The nanobody covers a face of its target, a VOC domain-containing protein, that is built mostly from β-strands. Aromatic and aliphatic side chains line this surface, along with polar and acidic ones, and several loops border it.

Target sequence: MELGAFSVSLTVKDINKSKAFYENLGFQSFGGDPEQHWLIMKNGSCVIGLFQGMFEQNILTFNPGWNQEAENMDWFTDVRDLQKQLKEKGIKILSEADEAGEGPESFTIEDPDGNPILIDQHR

Starting nanobody: QVQLVESGGGLVQAGGSLRLSCAASGRTLRHTINGWFRQAPGKERDIVAAIVSELGLTYYADSVKGRFTISRDNAKNTVYLQMNSLKPEDTAVYYCNALPVPLISSDRYVSWGQGTQVTVSS

Modelled complex:
């Protein structure tokens, strides 16, 4: 099972302080805008998002159909098919993708410890 | 492009309530983080509340916790801010925004509305 590109979305209190911290770990800005309270940073294949004041739990995010450069992959499992496969494995889907149609969709799950996981297809 | 229009502002007495609406057109608010911000005269624009509706996750600034509630109605493509127990210090222009849910790429957009004035008199 391939879930696509991976990132961790971190809730932060001071995005400029956090940006400086991750720059010292070799991360560089990739997208977003700190003045708009969000920023995506990369260090090689490691991707993090910094979000100031938007949610209170860190989020694991997967993007079906994208590689770690946010480029479309030639082959991938559609988010609706991933949802069906996870349901067959007995995993509870919290916010379901609409199984009708094509293109962008998302669903959410939690791990056994309640950590949020977002499966978010943008193609 | 998504276009956002705020409404529901006005003049209210301290202790009163208002409900702000942020109606979206052009694109669905699905797959977005929606926030309410406010700006008082001479001050910077500050976060008030935000919602990631696919996860049921919300955020509230400490100054509004317990008084304000953010919600989203996907069928109406609208985000709401219910403001109760209003205080004079809540006086500001209130703006809503939409940005992509946390994702690996995009600096294409944060969409903002034009704002709606809330004035709380003592």
């Amino acid at each position: 099972m391939e879930l696509g590109a991976f990132s961790v979305s971190l809730t932060v209190k001071d995005i400029n302080k956090s940006k400086a911290f991750y720059e010292n770990l070799g991360f560089q800005s990739f997208g977003g805008d700190p003045e708009q309270h969000w920023l995506i940073m990369k260090n090689g294949s490691c991707v993090i998002g910094l979000f100031q004041g938007m949610f209170e739990q860190n989020i694991l995010t997967f993007n079906p159909g994208w590689n770690q450069e946010a480029e479309n992959m030639d082959w991938f499992t559609d988010v609706r098919d991933l949802q069906k496969q996870l349901k067959e494995k007995g995993i509870k889907i919290l916010s379901e993708a609409d199984e009708a149609g094509e293109g962008p969709e998302s669903f959410t799950i939690e791990d056994p410890d309640g950590n949020p996981i977002l499966i978010d297809q943008h193609r | 492009q998504v276009q956002l229009v705020e409404s529901g502002g006005g003049l209210v007495q301290a202790g009163g309530s208002l409900r702000l609406s942020c109606a979206a057109s052009g694109r669905t608010l699905r797959h977005t983080i929606n926030g309410w911000f406010r700006q008082a005269p001479g001050k910077e624009r500050d976060i008030v509340a935000a919602i990631v509706s696919e996860l049921g996750l919300t955020y509230y600034a400490d100054s509004v916790k317990g008084r304000f509630t953010i919600s989203r109605d996907n069928a109406k493509n609208t985000v709401y801010l219910q403001m109760n127990s209003l205080k004079p210090e809540d006086t500001a222009v209130y703006y809503c925004n939409a940005l992509p849910v946390p994702l690996i790429s995009s600096d294409r957009y944060v969409s903002w509305g034009q704002g709606t004035q809330v004035t709380v008199s003592s």

Residues are numbered sequentially along each chain, not by an antibody scheme. All structures and binding outcomes here are computational predictions rather than measurements.

## Trial 1: position 31

Changing histidine 31 to lysine in CDR1 decreases predicted affinity. The histidine lies against target Glu105 and hydrogen bonds to Ser106 and Asp120. The lysine variant cannot be placed reliably, so its contacts are unknown and the starting design stands.

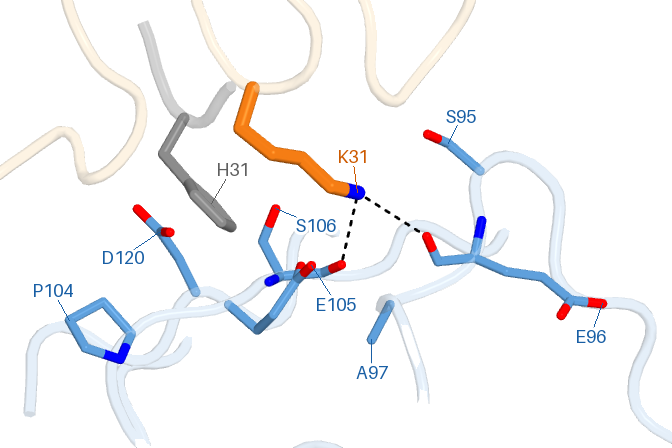
Histidine 31 to lysine near target Glu105, Ser106 and Asp120, with the old side chain gray, the new one orange and target residues blue. Each close-up shows one of several predicted models, with close polar atoms joined by dashes; only those that persist from model to model count as bonds in the text.

## Trial 2: position 31

Substituting histidine 31 to leucine is predicted to boost binding greatly. Leucine gives up the hydrogen bonds and finds no lasting partner, but binder Leu57, Pro102 and Leu103 gain contacts with target Pro116, His122 and Ser7, respectively. A nonpolar residue here may let the other loops settle better. The substitution is carried forward.

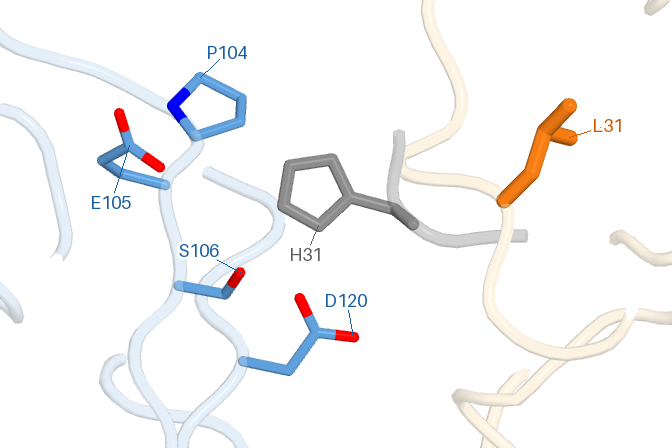
Histidine 31 to leucine beside target Glu105, Ser106 and Asp120.

## Trial 3: position 108

Predicted affinity decreases with arginine 108 to lysine in CDR3. Arginine rests on target Phe30 and Ile40 and hydrogen bonds to the Phe30 backbone, whereas lysine makes no persistent contact. Positive charge alone seems insufficient, and arginine stays.

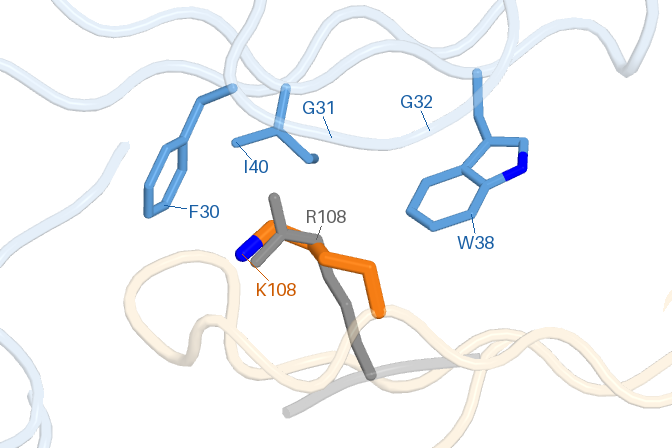
Arginine 108 to lysine near target Phe30, Trp38 and Ile40.

## Trial 4: position 59

Changing tyrosine 59 to phenylalanine in CDR2 leaves predicted affinity essentially unchanged. Both rings cover target Gly53, Met54 and Glu56, suggesting that the hydroxyl adds little in this design. The substitution is not adopted.

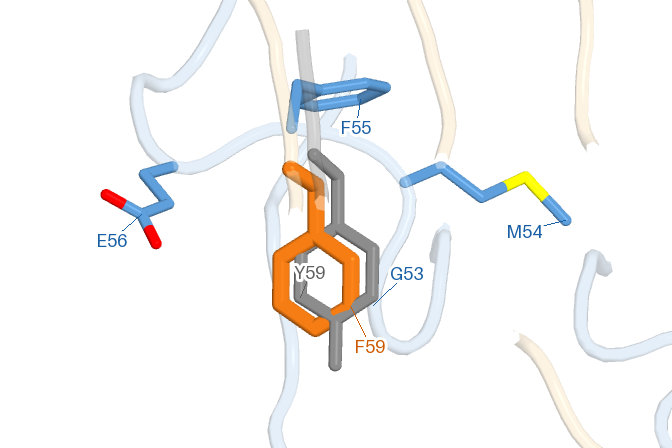
Tyrosine 59 to phenylalanine beside target Gly53, Met54 and Glu56.

## Trial 5: position 104

Isoleucine 104 to tyrosine in CDR3 is predicted to destabilize the complex severely. Isoleucine sits among target Ala5, Val47, Trp66 and Ala70, a nonpolar patch that may not accommodate a large ring with a hydroxyl. That reading is tentative, since the variant has no dependable pose.

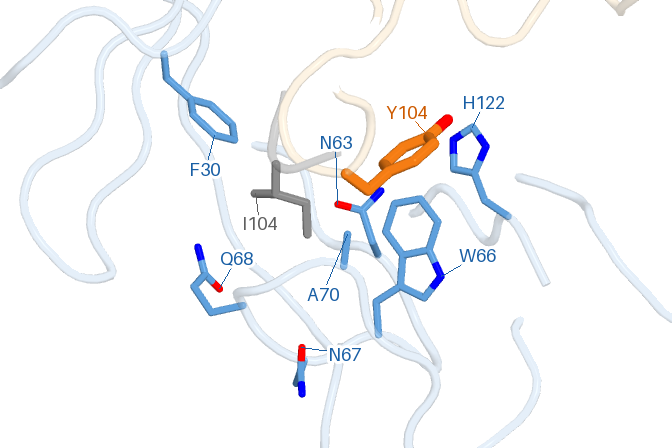
Isoleucine 104 to tyrosine, overlaid on the earlier pose, near target Trp66, Gln68 and Ala70.

## Trial 6: positions 55 and 103

Together, leucine 55 to threonine in CDR2 and leucine 103 to isoleucine in CDR3 sharply decrease predicted affinity. Binder Leu55 contacts target Ile59, Thr108 and Pro116, while Leu103 meets target Ser7, Ile40 and Phe51. The β-branched replacements may fit poorly, but the variant's placement is uncertain and neither can be blamed alone.

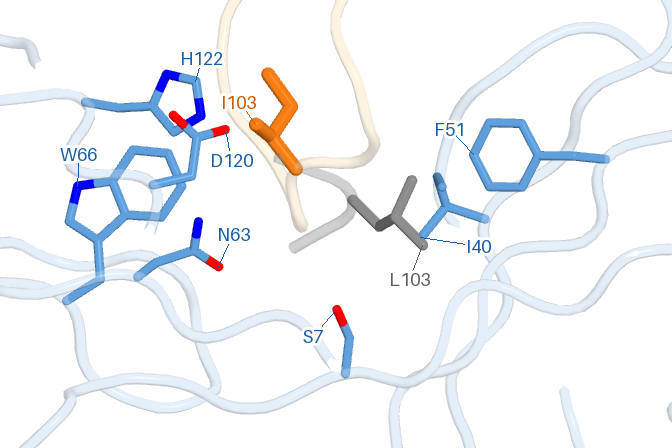
Leucine 103 to isoleucine among target Ser7, Ile40 and Phe51.

## Trial 7: positions 30 and 108

Pairing arginine 30 to glycine in CDR1 with arginine 108 to tyrosine is predicted to stabilize the complex. Position 30 trades a salt bridge to target Glu105 and a hydrogen bond to Ser106 for a backbone hydrogen bond to Asp120. Position 108 leaves target Phe30 and Ile40 for Trp38, and binder Leu31 now reaches target Phe51. Glycine's flexibility, aromatic packing or both could be responsible. Both substitutions enter the best design so far.

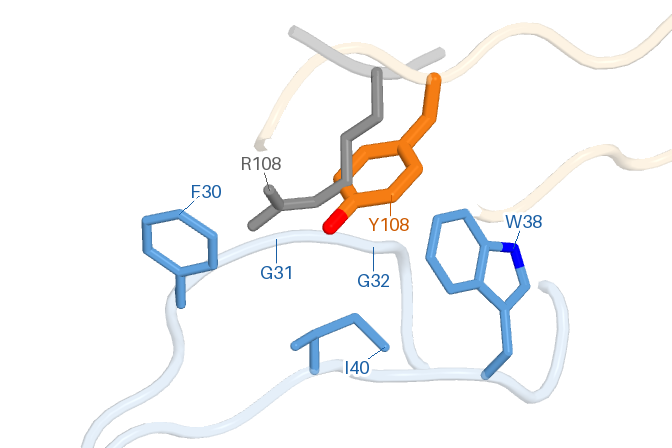
Arginine 108 to tyrosine near target Phe30, Trp38 and Ile40.

## Trial 8: position 57

Leucine 57 to phenylalanine in CDR2 is predicted to diminish binding greatly. Either side chain touches target Gln57, Ile59 and Pro116, so the contacts do not explain the loss. The rigid ring may simply fit less well than leucine, which is retained.

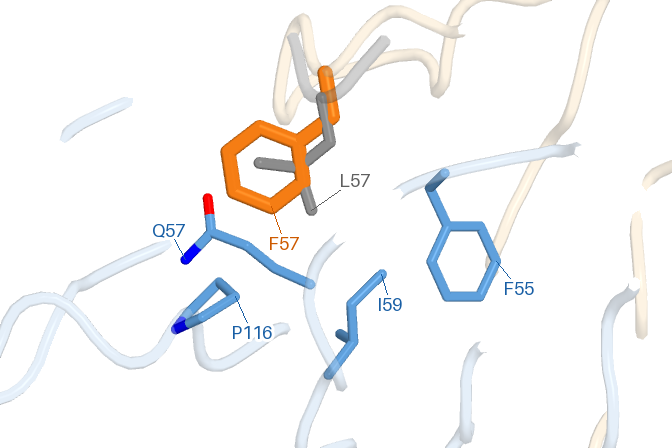
Leucine 57 to phenylalanine beside target Gln57, Ile59 and Pro116.

## Trial 9: position 31

With leucine 31 to proline, predicted affinity decreases. In the best design so far, leucine lies against target Phe51, Ile59 and Leu118. Proline keeps Leu118 but otherwise meets the polar Ser106 and Asp120, and binder Gly30 loses its bond to target Asp120. Proline's constrained backbone may reshape CDR1 unfavorably.

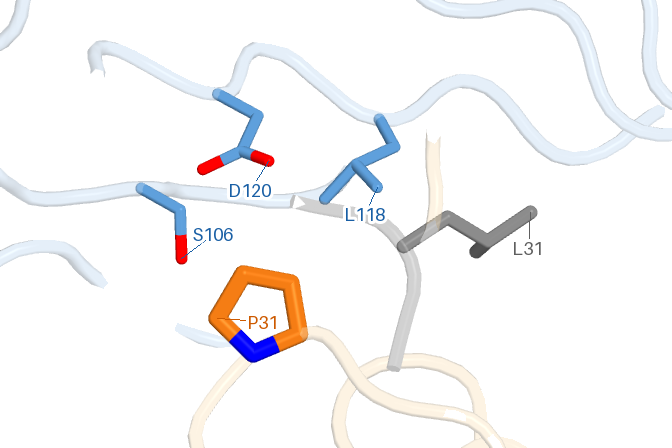
Leucine 31 to proline near target Ser106, Leu118 and Asp120, with the old binder overlaid on the new pose.

## Trial 10: positions 59 and 110

Combining tyrosine 59 to phenylalanine with valine 110 to isoleucine in CDR3 is predicted to destabilize the complex. Isoleucine leans on target Gln36, which valine only grazes, but phenylalanine loses target Glu56. CDR1 also lets go of target Asp120 and Phe51. Phenylalanine alone is neutral in trial 4, though in an earlier design, so the cause remains open.

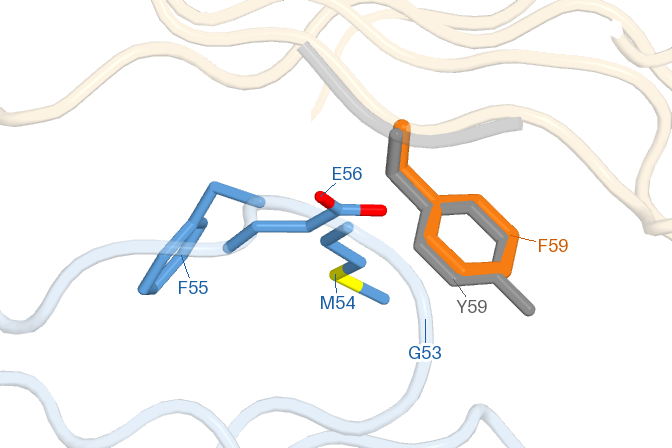
Tyrosine 59 to phenylalanine near target Gly53, Met54 and Glu56.

## Trial 11: position 108

Predicted affinity decreases steeply on changing tyrosine 108 to lysine. Tyrosine's contact with target Trp38 disappears, and lysine again finds no stable partner. Binder Val101 also leaves that tryptophan, and CDR1 loses target Asp120 and Phe51. A flat group, as in tyrosine or arginine, appears to suit this region better than a flexible amine.

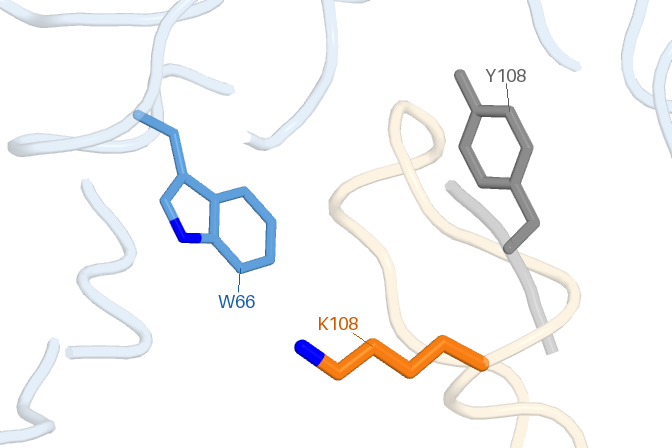
Tyrosine 108 to lysine with target Trp66, the old binder overlaid on the new pose.

## Trial 12: positions 57 and 99

Leucine 57 to phenylalanine together with leucine 99 to glutamine in CDR3 is predicted to diminish binding greatly. Binder Leu99 normally touches target Trp38 and Met54, nonpolar partners for which an amide seems ill suited. However, no trustworthy pose emerges, and the substitution at 57 causes a large loss by itself, leaving glutamine's effect unknown.

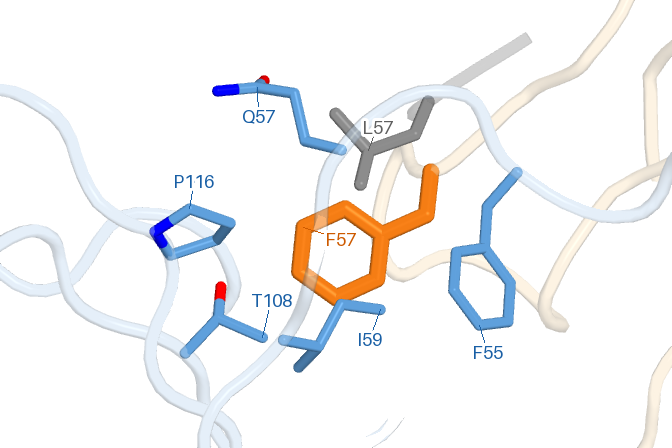
Leucine 57 to phenylalanine near target Phe55, Ile59 and Pro116.

## Trial 13: position 29

Changing leucine 29 to phenylalanine in CDR1 decreases predicted affinity. Both residues contact target Pro104, but the neighboring binder Gly30 and Leu31 lose target Asp120 and Phe51. The larger ring may displace the loop, and new contacts in CDR2 and CDR3 apparently do not compensate.

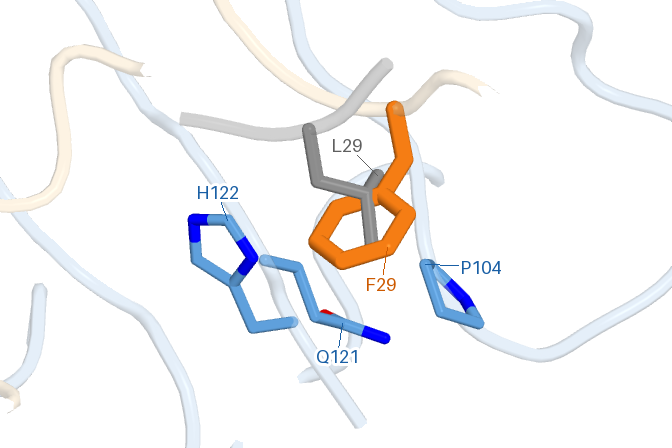
Leucine 29 to phenylalanine beside target Pro104, Gln121 and His122.

## Trial 14: positions 57 and 108

The pair leucine 57 to phenylalanine and tyrosine 108 to isoleucine is predicted to destabilize the complex strongly. Phenylalanine keeps target Ile59 and Pro116 but loses Gln57, while isoleucine still reaches target Trp38. CDR1 slips from target Pro104, Asp120 and Phe51. Because phenylalanine is already costly alone, this says little about isoleucine.

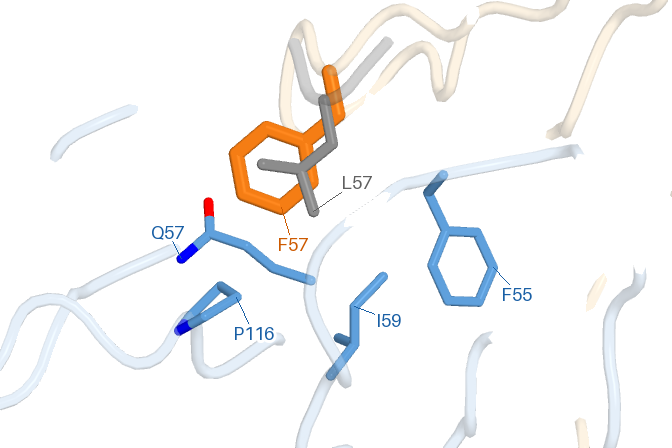
Leucine 57 to phenylalanine among target Phe55, Gln57, Ile59 and Pro116.

## Trial 15: position 104

Predicted affinity increases with isoleucine 104 to leucine. The side chain keeps target Ala5, Val47 and Gln68 and exchanges Ala70 for Trp66. Moving the branch point outward probably lets the same nonpolar volume fit better against the tryptophan. This variant becomes the best design so far.

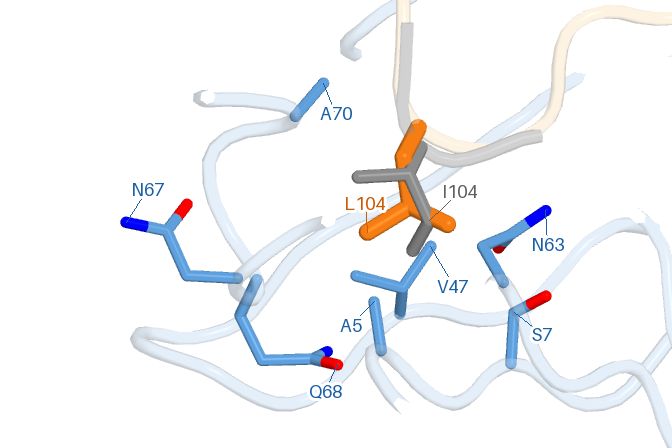
Isoleucine 104 to leucine among target Ala5, Val47, Gln68 and Ala70.

## Trial 16: position 55

Leucine 55 to phenylalanine is predicted to diminish binding. The ring retains target Ile59, Thr108 and Pro116 and extends to Ile117 and Leu118, while binder Leu31 shifts from target Phe51 to Ile59. The added bulk may disturb neighboring packing by more than its wider reach repays.

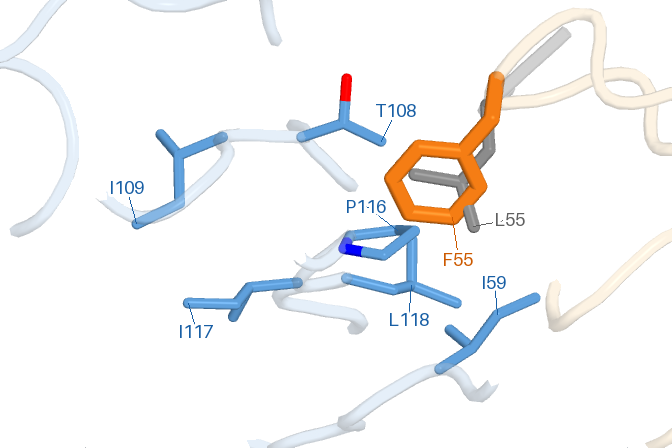
Leucine 55 to phenylalanine beside target Ile59, Pro116 and Leu118.

## Trial 17: position 105

A large decrease in predicted affinity follows serine 105 to alanine in CDR3. Serine only brushes target Phe30 and Ala70, and alanine adds equally faint contacts with Ile40 and Trp66, which hardly explains the result. CDR1 loses target Glu105, Asp120 and Phe51, so the hydroxyl may act indirectly through loop shape.

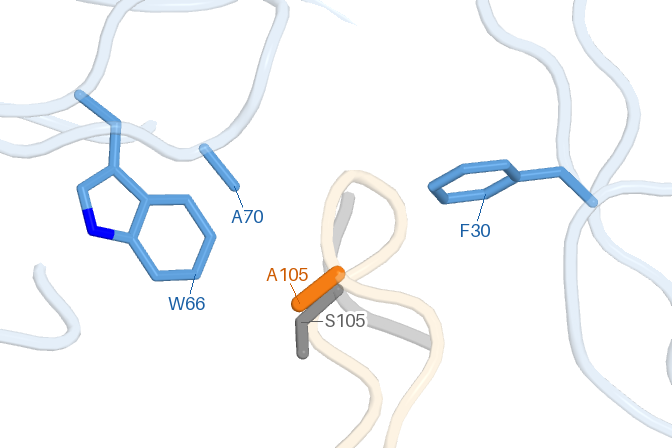
Serine 105 to alanine near target Phe30, Trp66 and Ala70.

## Trial 18: positions 55 and 106

Combining leucine 55 to phenylalanine with serine 106 to glycine in CDR3 is predicted to destabilize the complex greatly. The ring again spreads onto target Ile117 and Leu118, while glycine keeps little of serine's contact with target Phe30. The loss exceeds that of phenylalanine alone, suggesting that glycine adds a cost in this pairing, perhaps by loosening CDR3. Neither is kept.

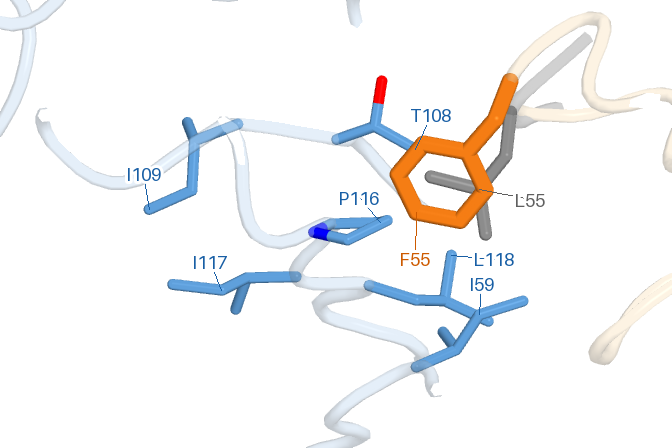
Leucine 55 to phenylalanine near target Thr108, Ile117 and Leu118.

## The resulting design and what the target favors

The best design overall comes from trial 15, and its predicted affinity is far above the starting nanobody's. It carries arginine 30 to glycine, histidine 31 to leucine, isoleucine 104 to leucine and arginine 108 to tyrosine.

Final nanobody: QVQLVESGGGLVQAGGSLRLSCAASGRTLGLTINGWFRQAPGKERDIVAAIVSELGLTYYADSVKGRFTISRDNAKNTVYLQMNSLKPEDTAVYYCNALPVPLLSSDYYVSWGQGTQVTVSS

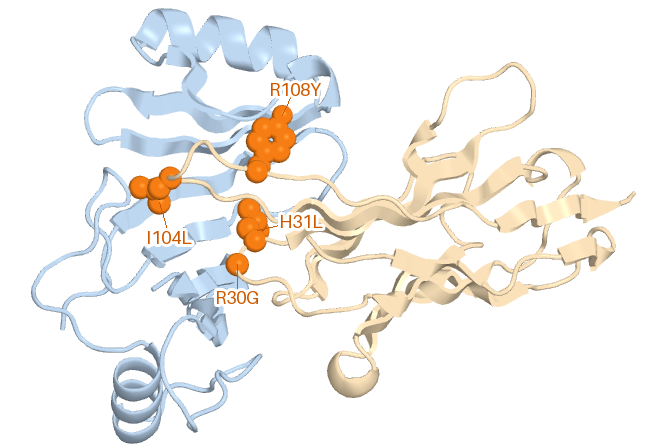
The final complex, with the target pale blue, the binder pale orange and side chains that differ from the start as orange spheres.

The predictions favor a binder that meets this target with medium-sized aliphatic side chains. Leucine is preferred at 31 against target Phe51, at 55 and 57 around target Ile59 and Pro116, at 29 beside target Pro104, and at 104 among target Ala5, Val47 and Trp66. Aromatic rings suit binder position 59, over target Met54, and position 108, against target Trp38. Tyrosine at 108 is favored jointly with glycine at 30, whose backbone bonds to target Asp120. That bond and the contact with target Phe51 vanish in many of the poorer variants.

The predictions also favor keeping the serines at binder positions 105 and 106, modest as their contacts look. They argue against lysine at 31 or 108, proline at 31, and aromatic enlargement at 29, 55, 57 or 104, even where a ring touches more of the target.